This site on YbeY, an endoribonuclease from Spiroplasma, asks a binder to cover nonpolar side chains scattered among polar and acidic ones, across strands, a helix and loops. Burying the former must not leave the latter without partners. The structures and effects described here are model predictions, with no binding measurements behind them.

Target: MQNLSFSNSTSLDLLEFQFLYEEIYAAAINTLSIKKPVLLSVNFIDKDEALNLNSYFRSKNYVPDVLSFPAELSDFSSILSEDEISEIGDIFICYDEALNKSKRYQHSIREEMAFLFVHGFLHLLGYDHEKSSLDEKVMFELQDSILLKIGISYNIVFDELDYLRG

Starting binder: GKKKSSSKDEKKEELQKLKNFATVLAVLLKSLPQKIPFLFRLLEENPKDDKKSKQLIELILKHKEKFKAIVKEFKKVQKEIKEIEKQ

Structure prediction before any mutation:
Amino acid sequence: MQNLSFSNSTSLDLLEFQFLYEEIYAAAINTLSIKKPVLLSVNFIDKDEALNLNSYFRSKNYVPDVLSFPAELSDFSSILSEDEISEIGDIFICYDEALNKSKRYQHSIREEMAFLFVHGFLHLLGYDHEKSSLDEKVMFELQDSILLKIGISYNIVFDELDYLRG
Amino acid sequence: GKKKSSSKDEKKEELQKLKNFATVLAVLLKSLPQKIPFLFRLLEENPKDDKKSKQLIELILKHKEKFKAIVKEFKKVQKEIKEIEKQ
Repeated sequence: MQNLSFSNSTSLDLLEFQFLYEEIYAAAINTLSIKKPVLLSVNFIDKDEALNLNSYFRSKNYVPDVLSFPAELSDFSSILSEDEISEIGDIFICYDEALNKSKRYQHSIREEMAFLFVHGFLHLLGYDHEKSSLDEKVMFELQDSILLKIGISYNIVFDELDYLRG
Repeated sequence: GKKKSSSKDEKKEELQKLKNFATVLAVLLKSLPQKIPFLFRLLEENPKDDKKSKQLIELILKHKEKFKAIVKEFKKVQKEIKEIEKQ
């Protein structure tokens, strides 16, 4: 069953990552014990679109690799209920910036794209590594656990933490 | 302290802000239409669950109204850009 809505405004063929993201979604649902349908969108965008979204919504003037926009009321307790469908929000991913990041921090593009999705997904669920170092540890441990279920080991390098925290 | 711009600089800044906003609206116009057929597909997969069907129908209607509102705003912003560029 497909629970992700995909759009792609780029000229790139990104279908392989749609299949990857469905695998990660299933692993995340299992890891977090989420019982109801959790719906979200994943939108592939180019650098210009990413910059404009970041500028407009975040007041930041750089090209991001991922932006996540939570739905207004994502209540974690309601996500655990089997009786309610929940839209948790929208994820926008810039492949070109993900490729730049993968080269900079020595990850494969597959590892990088997987990390961006799981990271954005946890943000939509209300995990926020910027609140405290404990929240950061919890979020990164969940990311690792989810990715490992699909055979991906993502090693965050030291200077990459500054980028992610930024 | 932000410096005060001249009248010509204020027009350029306003135009750039409108163009940036038009781009944001265009991104949303590309992403939102994909949600509606996705939700209809989910509705077809759950024909015997009346509660889920009602929720899915409500989501479809919500996104149709959101799409209409974004189309209206996009047209308004494009008109505004044309008026400023005409000056």

The binder is an 87-residue minibinder. Its first helix runs from target Y56 across the strands, and its second meets the acidic loop around target I85.

## Candidate 1: F21S

F21S is predicted to boost binding and becomes the current lead. In the first helix, phenylalanine rests against target Y56, which serine hardly reaches. Binder V27 also leaves target F92, and binder D49 approaches the similarly charged target E84. These contacts do not explain the gain, but the aromatic pairing appears dispensable.

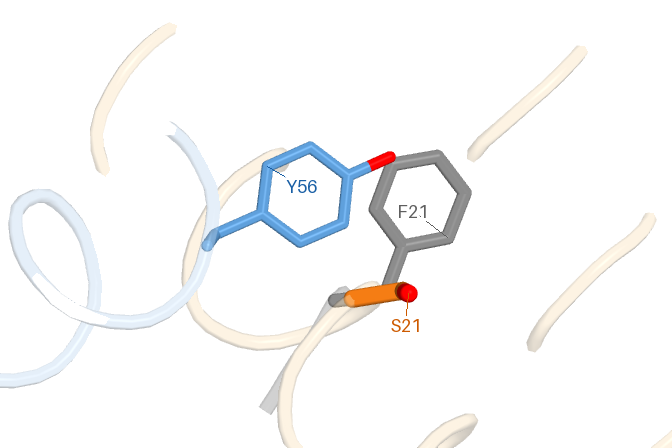
F21S beside target Y56, with the old side chain gray, the new one orange and target residues blue. Only one of the repeated predictions is pictured each time, with dashes for its possible hydrogen bonds; the text counts only contacts that most of the models share.

## Candidate 2: F38Y/K51Y

With F38Y/K51Y, predicted affinity decreases. Tyrosine 38 keeps the first helix against target Q2 through S5 and L39, adding hydrogen bonds to the backbone of Q2, N3 and L4. In the second helix, tyrosine 51 trades lysine's salt bridge and backbone hydrogen bond with target E82 for contact with E84. That loss, or the cost of burying a hydroxyl, may outweigh the new bonds.

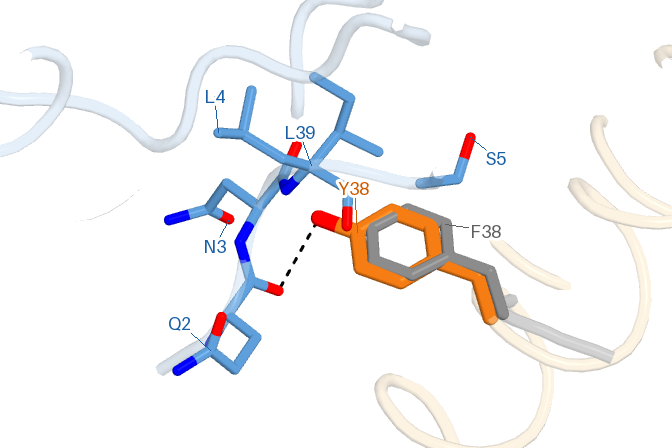
F38Y with target Q2, N3, L4, S5 and L39.

## Candidate 3: Q34M/L56M

Q34M/L56M scores level with the current lead and is not kept. Methionine 34 touches target S7 as glutamine does, while methionine 56 largely gives up leucine's contact with target I85. Binder Q55 and L59 settle against I85, perhaps compensating, as binder L59 and H63 lose their packing against target E87.

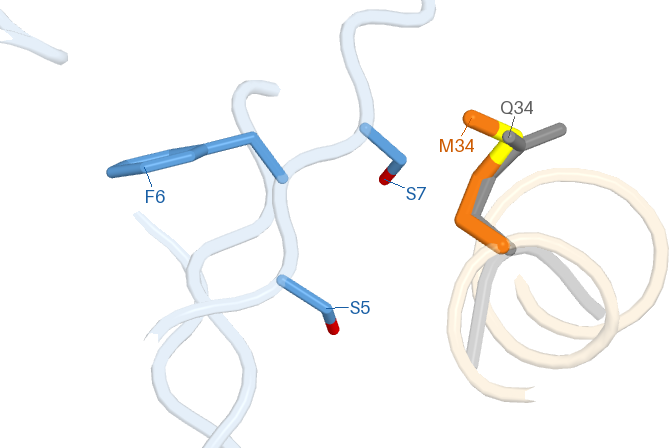
Q34M with target S5, F6 and S7.

## Candidate 4: L59P

L59P is predicted to diminish binding. Leucine lies against target E87, which proline only grazes, and binder K51 and Q55 lose polar links to target E82 and D83. Proline lacks a backbone NH and may distort the second helix, so the cost could reflect shape as well as lost contact.

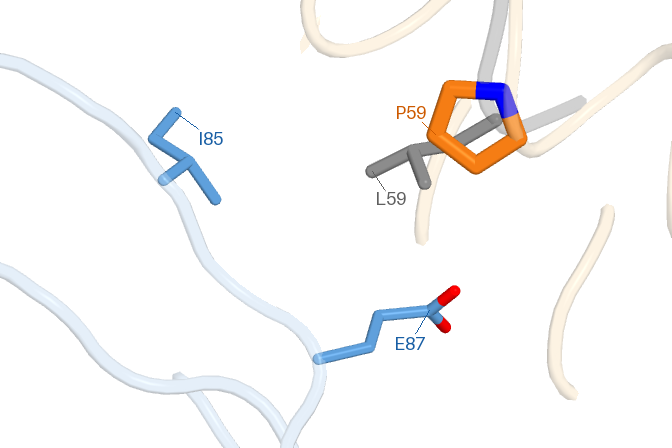
L59P with target I85 and E87.

## Candidate 5: V27L/K62V

Predicted affinity holds steady with V27L/K62V, and the current lead stays. Leucine 27 retains valine's contacts with target E49 and L53 and also reaches I45. Valine 62 replaces a salt bridge to target E72 with nonpolar contact at F76. The effects may cancel, or both may be small.

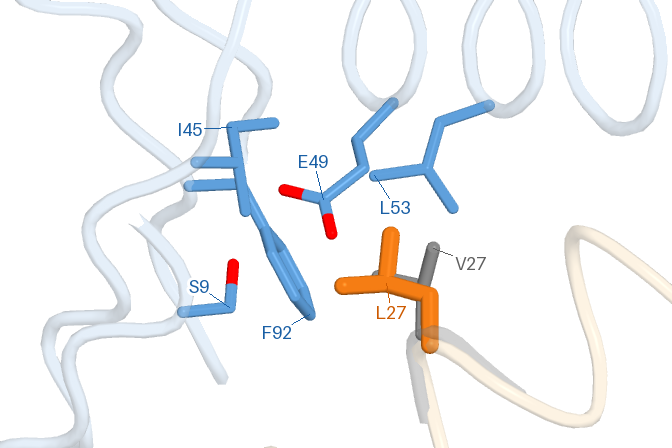
V27L with target S9, I45, E49, L53 and F92.

## Candidate 6: E45A/L59A

E45A/L59A scores below the current lead. Binder position 45 only brushes target M1 before and after, whereas alanine 59 is too short to maintain leucine's contact with target E87. Since alanine suits helices, the loss hints that leucine's bulk matters, though E45A may contribute.

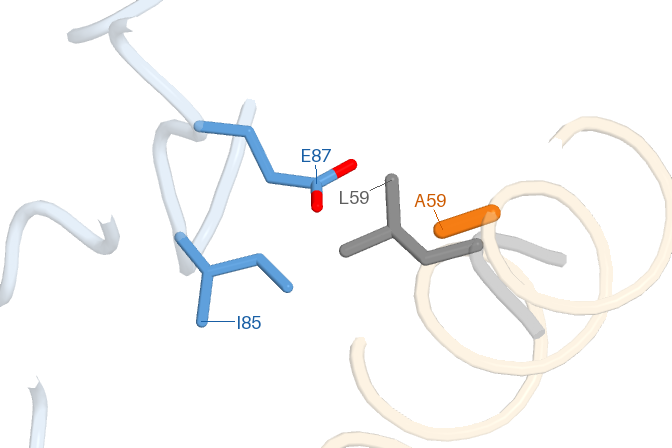
L59A with target I85 and E87.

## Candidate 7: L42E/L59R

Predicted affinity decreases with L42E/L59R. Arginine 59 keeps contact with target E87, adding a salt bridge to it and a hydrogen bond to the backbone of target I85. Glutamate 42, however, abandons leucine's contact with target L39. Putting a charge beside that nonpolar patch is a plausible cost, but the pairing leaves arginine's own effect unknown.

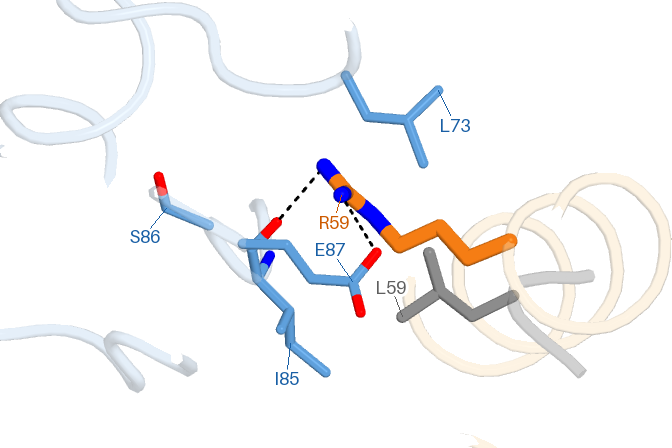
L59R with target L73, I85, S86 and E87.

## Candidate 8: K35L/K52N

K35L/K52N scores far below the current lead. Binder K35 normally forms a salt bridge with target D90, and binder K52 leans on target I85. The edited binder cannot be placed reliably, so its contacts are unknown. Leucine cannot pair with an acid and asparagine offers less nonpolar surface than lysine, so either edit could be responsible.

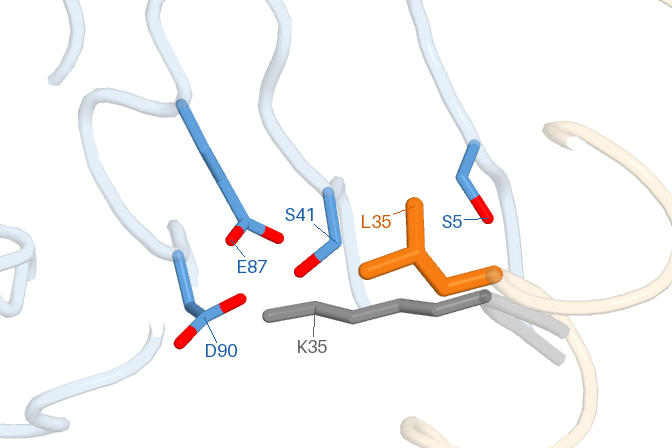
K35L with target S5, S41, E87 and D90.

## Candidate 9: R41E/Q55E

The pair R41E/Q55E is predicted to diminish binding. Binder position 41 remains marginal, just skimming target Q2. Glutamine 55 hydrogen-bonds to target D83 and the backbone of E84 and I85. Glutamate retains only the I85 bond and brings negative charge near E84, so repulsion and the loss of an amide donor are likely costs.

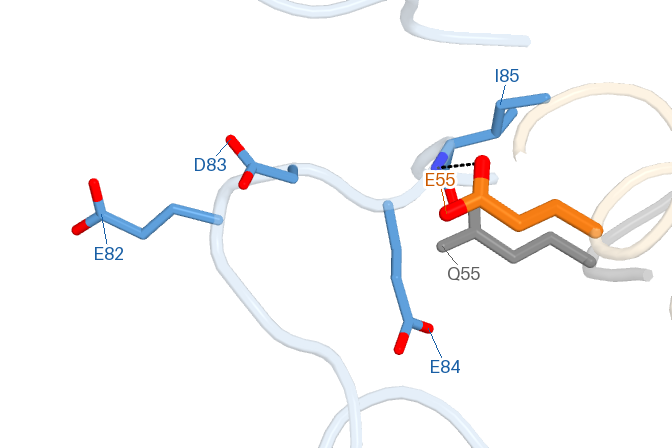
Q55E with target E82, D83, E84 and I85.

## Candidate 10: F38M/K52I

F38M/K52I scores above the current lead and replaces it. Methionine 38 lets go of target Q2 but still covers N3, L4, S5 and L39. Isoleucine 52 keeps lysine's contact with target I85 and adds E84. A flexible chain may fit the strands better, and a branched one may cover the loop better, but their contributions cannot be separated.

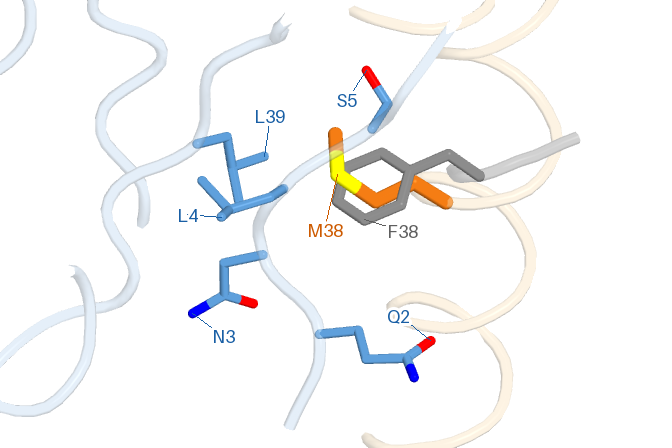
F38M with target Q2, N3, L4, S5 and L39.

## Candidate 11: Q34E/P37K

With Q34E/P37K, predicted affinity increases, and both edits are carried forward. Glutamate 34 touches target F6 and S7 just as glutamine does, and position 37 makes no lasting target contact as either residue. Binder V27 now reaches target I45, and binder S31 hydrogen-bonds to target N43. Removing proline may regularize the first helix, helped by attraction between the new charges about a turn apart, though neither edit is tested alone.

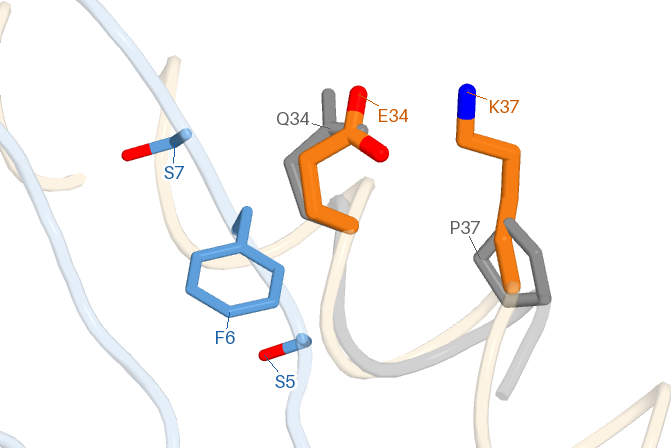
Q34E/P37K near target S5, F6 and S7.

## Candidate 12: E44Q/V77T

E44Q/V77T leaves predicted affinity about unchanged and is set aside. Neither binder position, one in each helix, engages the target consistently before or after. This probably explains why removing a charge and adding a hydroxyl matter little.

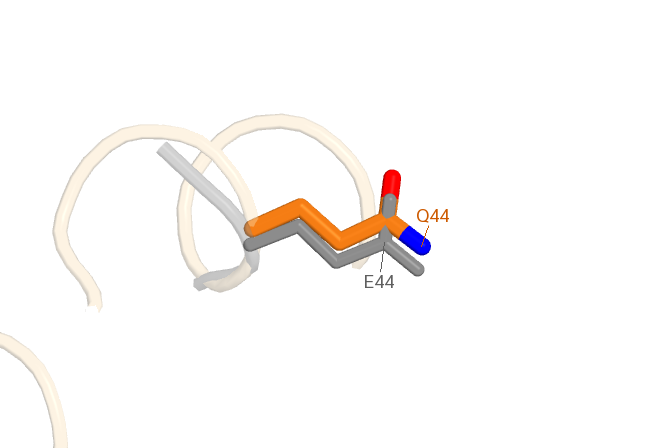
E44Q, with no target residue close enough to draw.

## Candidate 13: E13K

E13K scores on a par with the current lead, which stays. This position early in the first helix has no stable target contact with either charge, so added positive charge here appears to offer little despite the site's acidity.

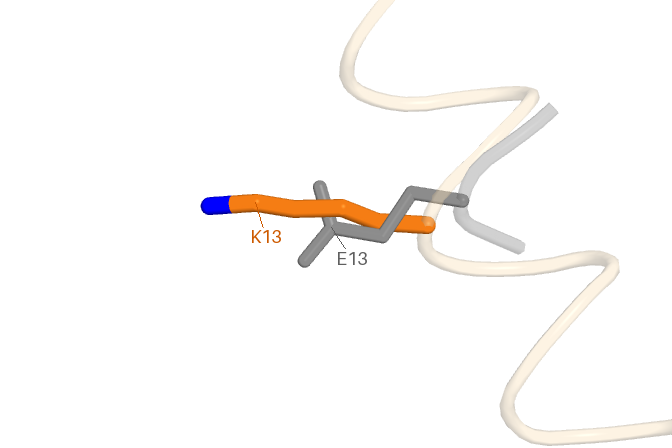
E13K, with no target residue near enough to show.

## Candidate 14: K35L/I52G

Predicted affinity decreases with K35L/I52G. Leucine 35 touches target S5 but forfeits lysine's contact with S41 and salt bridge with D90. Glycine 52 nearly loses target E84 and I85 and may loosen its helix. Both candidates containing K35L fare poorly, suggesting that the salt bridge matters, but both also alter binder position 52.

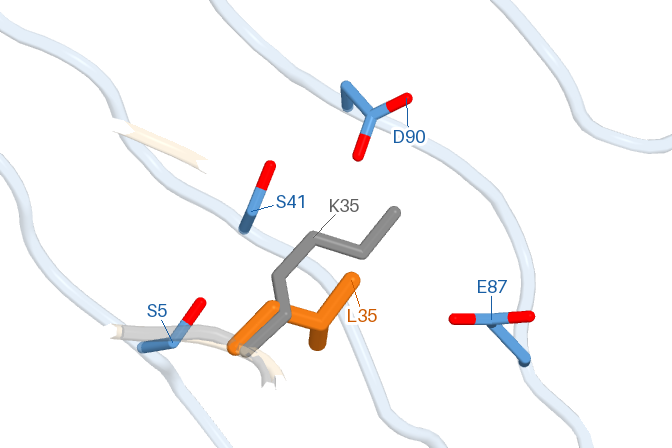
K35L with target S5, S41, E87 and D90.

## Candidate 15: F40K/K75A

F40K/K75A makes no clear difference to predicted binding and is not adopted. Neither binder position holds a persistent target contact before or after. Binder I52 slips from target I85 without evident cost, so that contact alone may not be decisive.

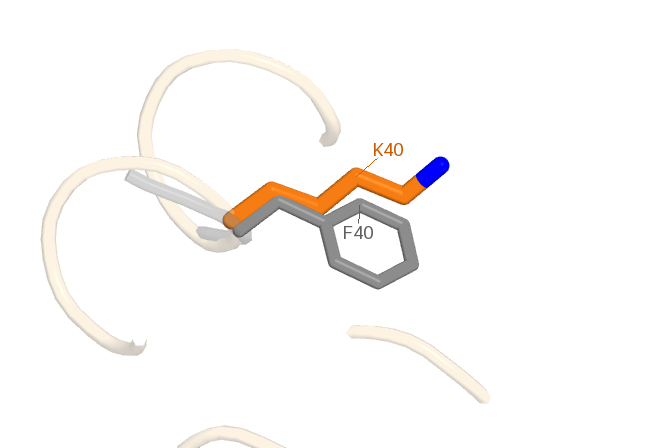
F40K, with no target residue within drawing range.

## The final design

Candidate 11 is the best overall, carrying F21S/Q34E/P37K/F38M/K52I. It scores far above the start, and its interface is predicted with confidence.

Final binder: GKKKSSSKDEKKEELQKLKNSATVLAVLLKSLPEKIKMLFRLLEENPKDDKISKQLIELILKHKEKFKAIVKEFKKVQKEIKEIEKQ

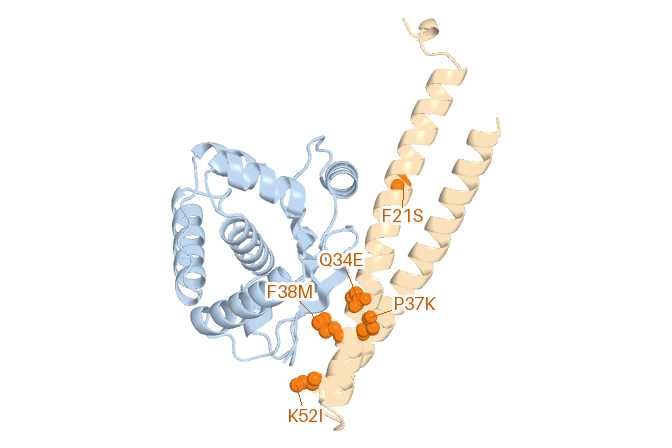
The final complex, with the target pale blue, the binder pale orange and side chains that differ from the start as orange spheres.

Along the first helix, the predictions favor nonpolar side chains meeting the target's nonpolar patches: binder V24 against target L53, Y56 and F57, binder V27 against target I45 and F92, and binder M38 and L42 around target L39. Between these, binder S31 hydrogen-bonds to target N43, and binder K35 supplies a positive partner for target D90. Serine is preferred to phenylalanine at binder position 21, and E34 with K37 to glutamine with proline.

At the target's acidic loop, the predictions favor nonpolar I52, L56 and L59 on the binder, with a neutral amide at Q55 for backbone hydrogen bonds and H63 bonding to target E87. They argue against proline at binder position 59. Less firmly, because the edits come in pairs, they disfavor acids at 42 or 55, very small residues at 52 or 59, and loss of the charge at 35. Extra hydrogen bonds or salt bridges do not guarantee higher predicted affinity when other contacts are given up.